# A nanobody against Arabidopsis ATR3: review of the interface

A tyrosine projecting from a helix was the landmark of this site on NADPH-dependent diflavin oxidoreductase 1 (ATR3) from Arabidopsis thaliana. The starting nanobody gathered CDR1 and CDR2 around its ring, while CDR3 reached across neighbouring loops. All structures and outcomes described here were computed, and none was checked by experiment.

Target sequence: KPDCFLKMTRNEVLTKAESTKDVRHFEFQFVSSTIEYEVGDVVELLPSQNSSVVDAFIERCGLDPESFITVGPRETENSSFSEEMITQIPIKLKTFVELTMDVTSASPRRYFFEIMSFYATAEHEKERLQYFASPEGRDDLYNYNQKERRSILEVLEDFPSVQIPFDWLVQLVPPLKPRAFSISSSPLAHPAAVHLTVSIVSWITPYKRTRKGLCSSWLASLAPEQEVNIPVWFHKGSLPAPSQSLP

Starting nanobody: QVQLQESGGGLVQPGGSLRLSCAASGFTFEDYAMHWVRQAPGEGREWVSDISSSGGRTYYADSVKGRFTIARDNVKNTLYLLMDSLKSDDTAVYYCAKEGDSSDSPYGFDSWGQGTQVTVSS

Predicted structure:
């Protein structure tokens, strides 16, 4: 599904030690196959989630990380198939969560709180979740959840009596999405290489919690000697039309 | 396909007022918080204001607090920024942005518009 894989070959801090910003120069090389690109094109990288947080999510939900699950047909498979689809090869639950479910950076939607209320066994938790899901509680939910950028795991920890079945979790937890970066290298100067200039995102929420951008902080944590193959997709840049679609 | 169209910018004298609008389509507008973000010449993007999906909670950057008012009309799928007591420092392109599900930034955007230019000069 990815266009190819990249491996990091350089991680260099560009900002001075006294700066409040952390900007990095990253260099990558292609693994096995190469993709032709141009200066100004965009690469999307699928970030790796912190394994201990994924483990904590799985444990909190009462799931077995070593169990095998089968992923059903995707919505696109319903468009023209004449026979029943053969289910994909079973995969470990932990692998599925790590690759597809954003349990580390995404905040749950309002509907997640409604479903949690059905699975809460402590009365005070059920009442609070019902309030959050109600029209009267929408503003308090916004402050609790979205302004604080609480993760799925953090919300589940606040409501310990809630036990949601895995098939609901798959539907409700936002998918882990690749993140896009403008390519700063020229393939003429650096054949078979991709360079990125990335600001490492960190901020403080209104209630003084420190948050970090998932992909940027993950990239900053990688060492060039590590053998981490990063799944990537390439897209044409918006040149020569300076499109508002590029941040 | 989310579409956000800003309008209402222009040239104004210091102390003047403007009302920005953002027409939204391609999503259920009333389900999402919305933001205004601006970018002055030669600078990075600066968050200006946000409003909860119902409109009941509003937040402002210190630089605009007391002068700007964010509002939304969930019937017309329109976001507004009412700007009073404008200063030269308010000169920027103003963008309307939709809250997303996941974010690598404090604002949580997954879509924004093309922007509208506000210029404050004597």
């Amino acid at each position: 599904k990815p266009d190819c894989f990249l491996k990091m070959t350089r991680n260099e801090v560009l900002t001075k030690a006294e700066s409040t910003k952390d900007v990095r120069h990253f260099e990558f090389q292609f693994v096995s196959s190469t993709i032709e690109y141009e200066v100004g094109d965009v690469v999307e990288l699928l970030p790796s989630q912190n394994s201990s947080v994924v483990d904590a999510f799985i444990e909190r939900c009462g799931l077995d990380p070593e169990s095998f699950i089968t992923v059903g047909p995707r919505e696109t498979e319903n468009s023209s198939f004449s026979e029943e689809m053969i289910t994909q090869i079973p995969i470990k639950l932990k692998t599925f969560v790590e690759l597809t479910m954003d349990v580390t950076s995404a905040s749950p939607r309002r509907y997640f709180f409604e479903i949690m209320s059905f699975y809460a066994t402590a009365e005070h938790e059920k009442e609070r979740l019902q309030y959050f899901a109600s029209p009267e509680g929408r503003d308090d939910l916004y402050n609790y959840n979205q302004k604080e950028r609480r993760s799925i795991l953090e919300v589940l920890e606040d409501f310990p009596s809630v036990q949601i079945p895995f098939d609901w979790l798959v539907q409700l937890v936002p998918p882990l999405k690749p993140r896009a970066f403008s390519i700063s290298s020229s393939p003429l100067a650096h054949p078979a290489a991709v360079h990125l200039t990335v600001s490492i995102v960190s901020w403080i929420t209104p209630y003084k919690r420190t948050r970090k951008g998932l992909c940027s902080s993950w990239l900053a944590s990688l060492a060039p000697e590590q053998e981490v193959n990063i799944p990537v997709w390439f897209h044409k840049g918006s040149l020569p039309a300076p499109s508002q679609s590029l941040p | 396909q989310v579409q956000l169209q800003e309008s209402g910018g222009g040239l104004v004298q210091p102390g003047g007022s403007l009302r920005l609008s953002c027409a939204a389509s391609g999503f259920t507008f009333e389900d999402y918080a919305m933001h205004w973000v601006r970018q002055a010449p030669g600078e990075g993007r600066e968050w200006v204001s946000d409003i909860s999906s119902s409109g009941g909670r509003t937040y402002y950057a210190d630089s605009v607090k007391g002068r700007f008012t964010i509002a939304r009309d969930n019937v017309k799928n329109t976001l507004y920024l009412l700007m009073d007591s404008l200063k030269s420092d308010d000169t920027a392109v103003y963008y309307c942005a939709k809250e997303g599900d996941s974010s690598d930034s404090p604002y949580g955007f997954d879509s924004w518009g093309q922007g509208t230019q506000v210029t404050v000069s004597s």

Numbering is sequential along each chain and follows no antibody scheme. The landmark was target Tyr142, flanked by Arg138, Asp139 and Lys147. A script chose the replacements, and each mutant was built from and compared with the incumbent, the best design up to that point.

## CDR2 on the helix and CDR3 on the loops

The first mutant, R57S with S105F, left predicted binding about the same. Binder Ser57 exchanged the arginine's packing and its salt bridge to target Asp140 for a hydrogen bond to Asn143. In CDR3, Phe105 lay against target Pro242, Ser243, Leu246 and Pro247, whereas serine had only grazed Val201 and Trp203. Gains and losses may have cancelled, and neither replacement was kept.

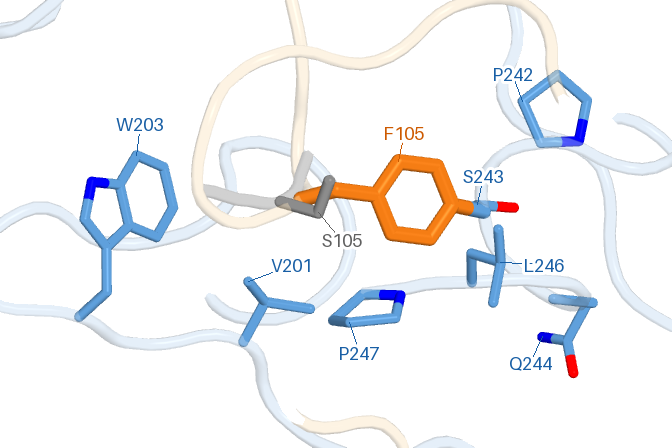
S105F, with the old side chain in gray, the new one in orange, and target residues including Trp203, Pro242 and Leu246 in blue. In every panel, a dashed line is a polar contact in that particular model; only those that persist from model to model count as bonds in the text.

S53W, S102Y and S103W together were predicted to strengthen binding and became the incumbent. The pose shifted, and binder Trp53 gave up a hydrogen bond to target Arg138 to rest on Leu141, Tyr142 and Gln146. Binder Tyr102 extended beyond target Ala106 to Asp102, Pro174, Pro175 and Lys177, hydrogen bonding to the Pro175 backbone. Binder Trp103, replacing a scarcely engaged serine, covered target Arg149 and Trp203 and formed hydrogen bonds with Ser105 and Ser107. The rings probably filled space that serines could not, though no single one could be credited.

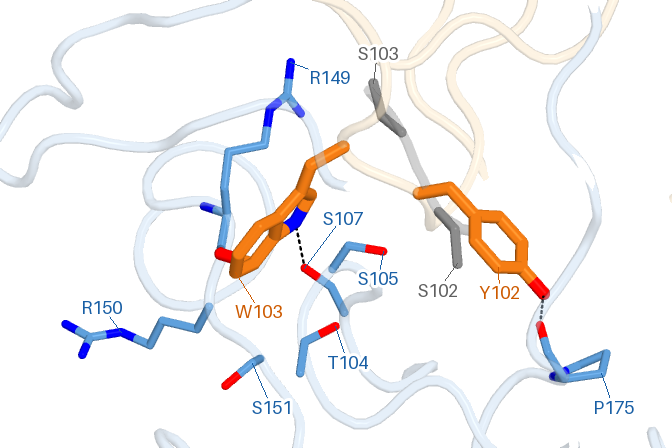
S103W and S102Y, with target residues including Ser105, Ser107, Arg149 and Pro175.

## CDR1 and the aromatic contacts

E30Q came out far behind in the prediction and was discarded. Binder Glu30 had made a backbone hydrogen bond to target Arg138, but the mutant could not be placed reliably on the target. Glutamine retains that backbone, so the old contact did not explain the loss. Removing a negative charge beside the arginine was one possible cause.

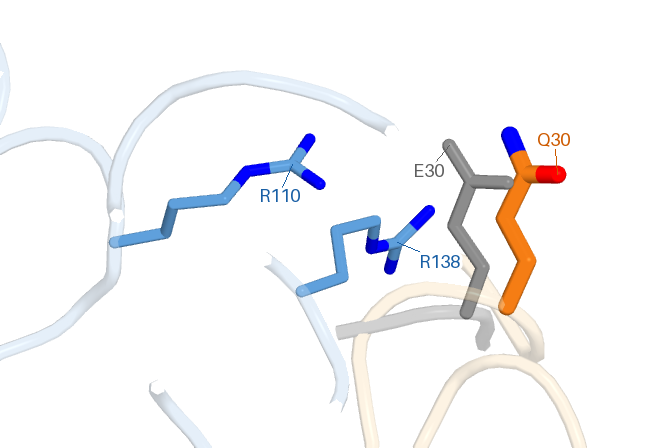
E30Q, with target Arg110 and Arg138.

S52Y with Y102D finished level in the prediction, so the incumbent stood. In a shifted pose, binder Tyr52 lay along target Asp139, Tyr142 and Asn143, hydrogen bonding to Asn143 where serine had bonded to Asp139. Binder Asp102 traded the tyrosine's broad packing for a salt bridge to target Arg179. Elsewhere, binder Asp50 lost its bridge to target Lys147. One set of contacts seemed to have substituted for another.

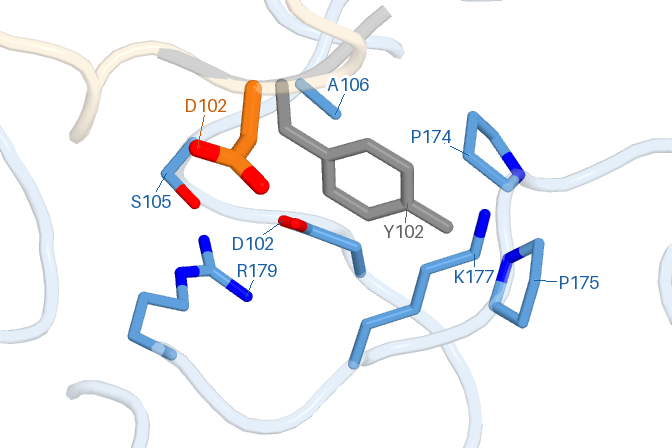
Y102D, with target residues including Pro174, Pro175, Lys177 and Arg179.

The pair D31Y and W53Y was predicted to boost binding and was carried forward. Binder position 31 lost its salt bridge to target Arg110, and the new tyrosine only brushed Arg138. Binder Tyr53 settled against target Arg138 and Tyr142, with a backbone hydrogen bond to Asp139, while binder Asp50 regained a hydrogen bond to target Tyr142. The smaller ring at 53 may have seated CDR2 better, although it was not tested alone.

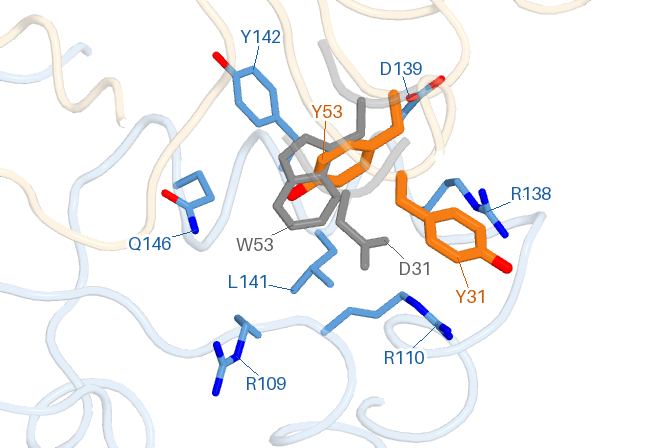
W53Y and D31Y, with target residues including Arg110, Arg138, Asp139 and Tyr142.

## The Arg138 edge and the base of CDR3

E30D with Y31D came out slightly ahead in the prediction and took over as incumbent. Both binder positions had been making only marginal contact with target Arg138. Both aspartates now formed salt bridges to it, and Asp30 added a backbone hydrogen bond. Carboxylates suit an arginine, but exposed ion pairs compete with water, which may explain the small gain.

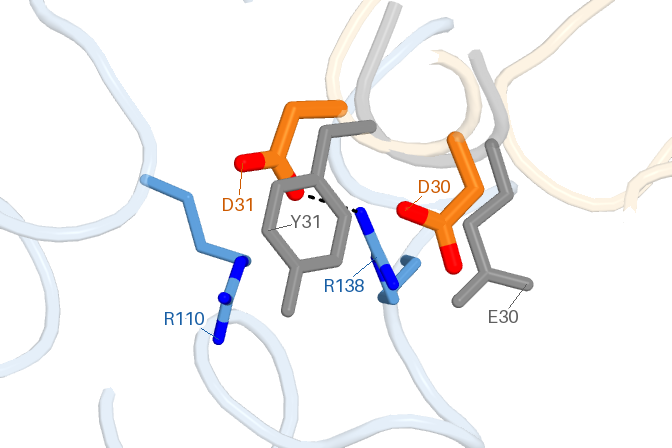
Y31D and E30D, with target Arg110 and Arg138.

Combining D30E, K98R and S105T made no appreciable difference to predicted binding, and the mutant was set aside. Binder Glu30 kept the backbone hydrogen bond to target Arg138, but both CDR1 salt bridges to that residue disappeared. Binder Arg98, like the lysine, had no stable partner on the target. Threonine at 105 skimmed target Val201 and Trp203 much as serine had, and just reached Gln244.

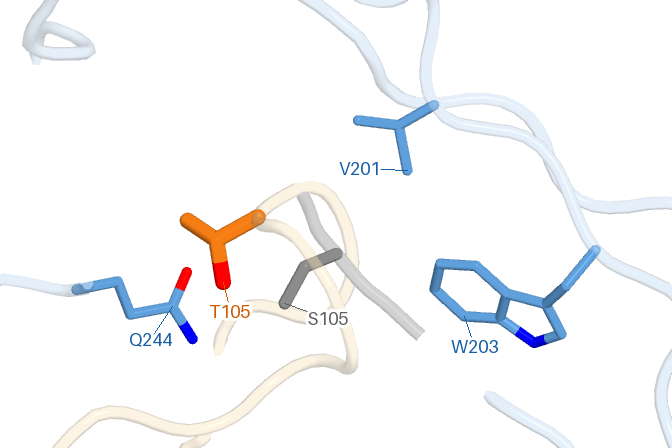
S105T, with target Val201, Trp203 and Gln244.

A related mutant, D30E, H35E and K98R, also tied in the prediction and was not kept. Binder Glu30 retained only a light touch on target Arg110 and Arg138, Glu35 lost the histidine's faint contact with target Tyr142, and Arg98 remained unengaged. New contacts from binder Asp31 and Tyr53 to target Arg110 may have offset the lost bridges to Arg138.

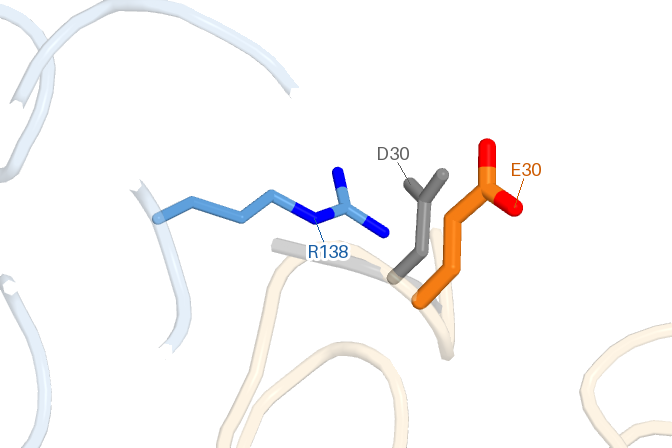
D30E, with target Arg138.

D30E paired with G108D was predicted to strengthen binding, and both replacements were adopted. The contacts offered little explanation. Binder Glu30 gave up the aspartate's bonds to target Arg138, and Asp108 made no lasting contact where glycine had grazed target Arg149. Binder Trp103 and Ser105 did gain packing on target Ser151 and Val201, respectively. Aspartate at 108 might have restrained CDR3 or complemented the site's positive charge from a distance.

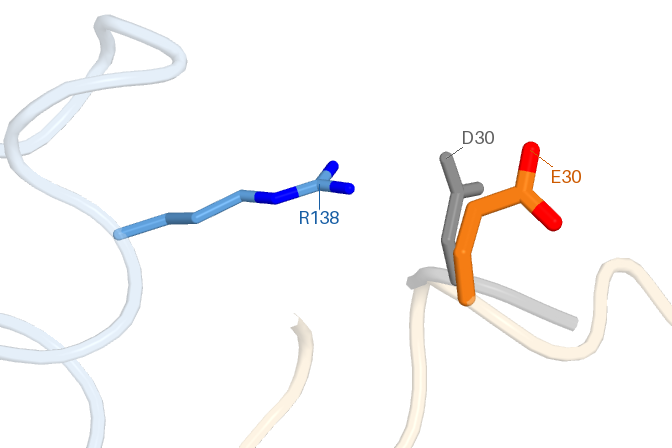
D30E, shown beside target Arg138.

## CDR2 beside Asp139

Y53D alone was predicted to diminish binding sharply and was rejected. Binder Asp53 gained a salt bridge to target Arg138, but lost the ring's packing on Arg138 and Tyr142 and brought a negative charge close to Asp139. Binder Ser54 and Gly56 also lost their backbone hydrogen bonds to that aspartate. Repulsion and lost packing probably outweighed the new ion pair.

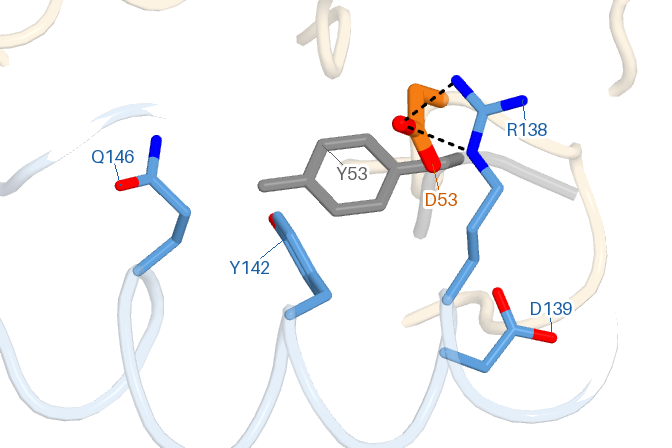
Y53D, with target Arg138, Asp139, Tyr142 and Gln146.

## CDR3 along Ser107 and Trp203

With D101N and D108G together, predicted binding held steady and the incumbent remained. Binder Asn101 lost the salt bridge to target Arg109, kept the backbone pairing with Ser107, and added another hydrogen bond to the Ser107 backbone. Binder position 108 had no consistent target contact as either aspartate or glycine.

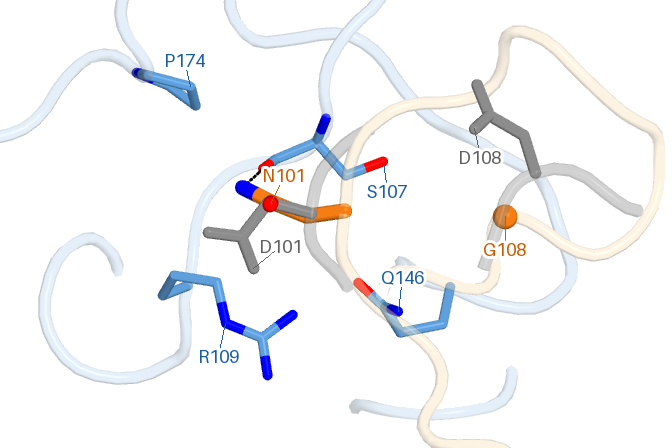
D101N and D108G, with target Ser107, Arg109, Gln146 and Pro174.

D101N by itself came out ahead in the prediction and became the incumbent. The asparagine again exchanged the bridge to target Arg109 for a hydrogen bond to the Ser107 backbone, and binder Glu99 and Gly100 gained hydrogen bonds to target Gln146. An amide can donate a hydrogen bond where a carboxylate cannot, which plausibly suited this loop. This mutant differed from the previous one only in retaining Asp108, so that residue appeared to help despite having no steady partner.

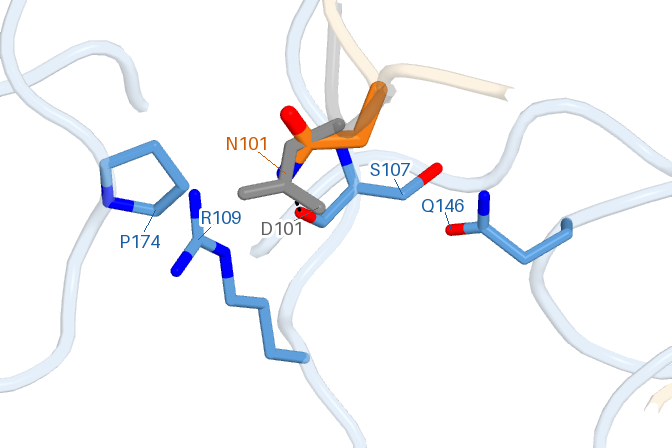
D101N, with target Ser107, Arg109, Gln146 and Pro174.

W103E with F109N was predicted to weaken binding and was dropped. Binder Glu103 formed a salt bridge to target Arg149 and still met Trp203, but lost the hydrogen bonds to Ser105 and Ser107 and much of the tryptophan's packing. Binder Asn109 lost a slight contact with target Pro242, and the backbone pairing of binder Asn101 with target Ser107 also broke. Removing the indole was a likely cause, though the two replacements were not separated.

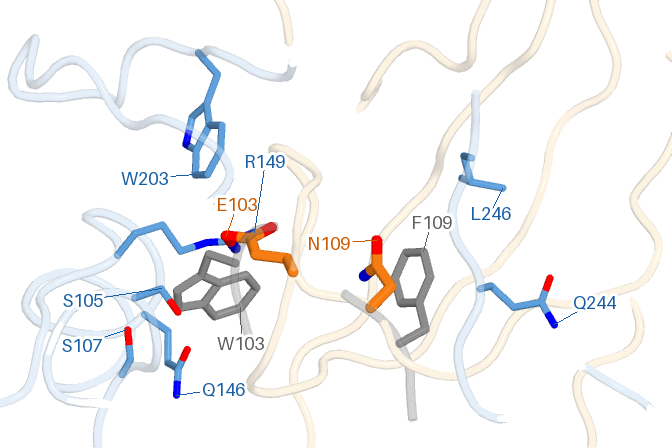
W103E and F109N, with target residues including Ser107, Gln146, Arg149 and Trp203.

## The Tyr142 helix and the flanks of CDR3

The mutant carrying Y53D, Y107N and F109N fell far behind in the prediction and was not retained. Binder Asp53 again traded aromatic packing for a bridge to target Arg138, close to the like charge of Asp139. The asparagines lost the light contacts that binder Tyr107 had made with target Arg149 and Gln244, and Phe109 with Pro242. Because Y53D had caused a large loss alone, the result said little about the other two.

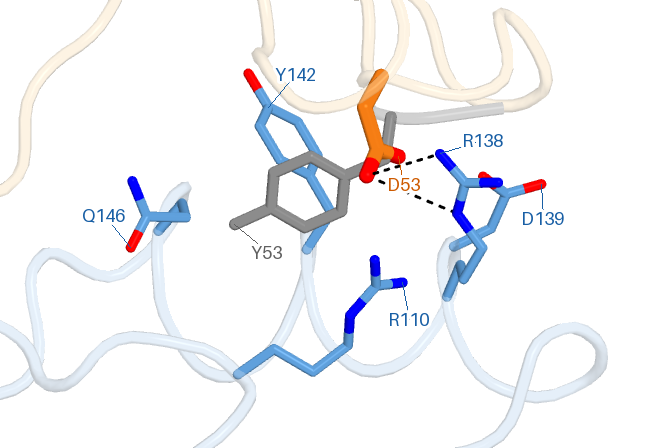
Y53D, with target Arg110, Arg138, Asp139, Tyr142 and Gln146.

D50E, K98R and S105T were together predicted to boost binding, and all were kept. Binder Glu50 preserved the hydrogen bond to target Tyr142 and the salt bridge to Lys147. Binder position 98 still lacked a stable contact, and 105 still only brushed target Val201 and Trp203. Elsewhere, binder Asp31 gained a bridge to target Arg110, and Tyr53 reached target Leu141. K98R and S105T had earlier appeared in a neutral mutant, hinting that glutamate's longer reach mattered, but the backgrounds differed and D50E was never isolated.

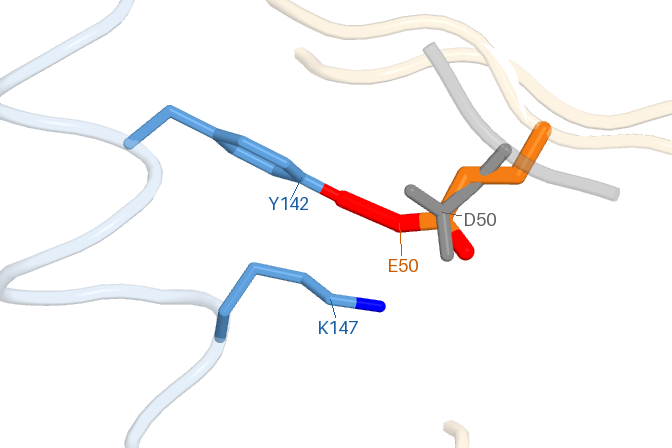
D50E, with target Tyr142 and Lys147.

## The whole interface

That last mutant was the best overall, with a confidently modelled interface, and came out far ahead of the start in the prediction. It carried D50E, S53Y, K98R, D101N, S102Y, S103W, S105T and G108D.

Final nanobody: QVQLQESGGGLVQPGGSLRLSCAASGFTFEDYAMHWVRQAPGEGREWVSEISYSGGRTYYADSVKGRFTIARDNVKNTLYLLMDSLKSDDTAVYYCAREGNYWDTPYDFDSWGQGTQVTVSS

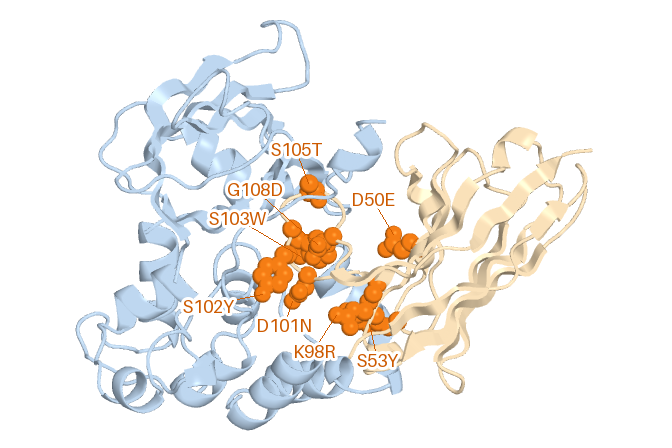
The final complex, with the target in pale blue, the binder in pale orange, and side chains that differ from the start as orange spheres.

On the helix, the predictions favored acidic binder residues at 30 and 31 facing target Arg110 and Arg138, a carboxylate at 50 spanning target Tyr142 and Lys147, and an aromatic ring at 53, with tyrosine in the best designs. In CDR3 they favored asparagine at 101 against target Ser107, tyrosine at 102 over target Pro174 and Pro175, and tryptophan at 103 on target Arg149 and Trp203. Aspartate at 108 appeared to help indirectly. Binder Asp104 paired with target Arg179 but was never varied.

The predictions argued against glutamine at binder position 30, aspartate at 53, and removing the rings at 103 and 109 together. Although the site was rich in arginine, no mutant that traded a well-packed ring for a salt bridge was predicted to bind better.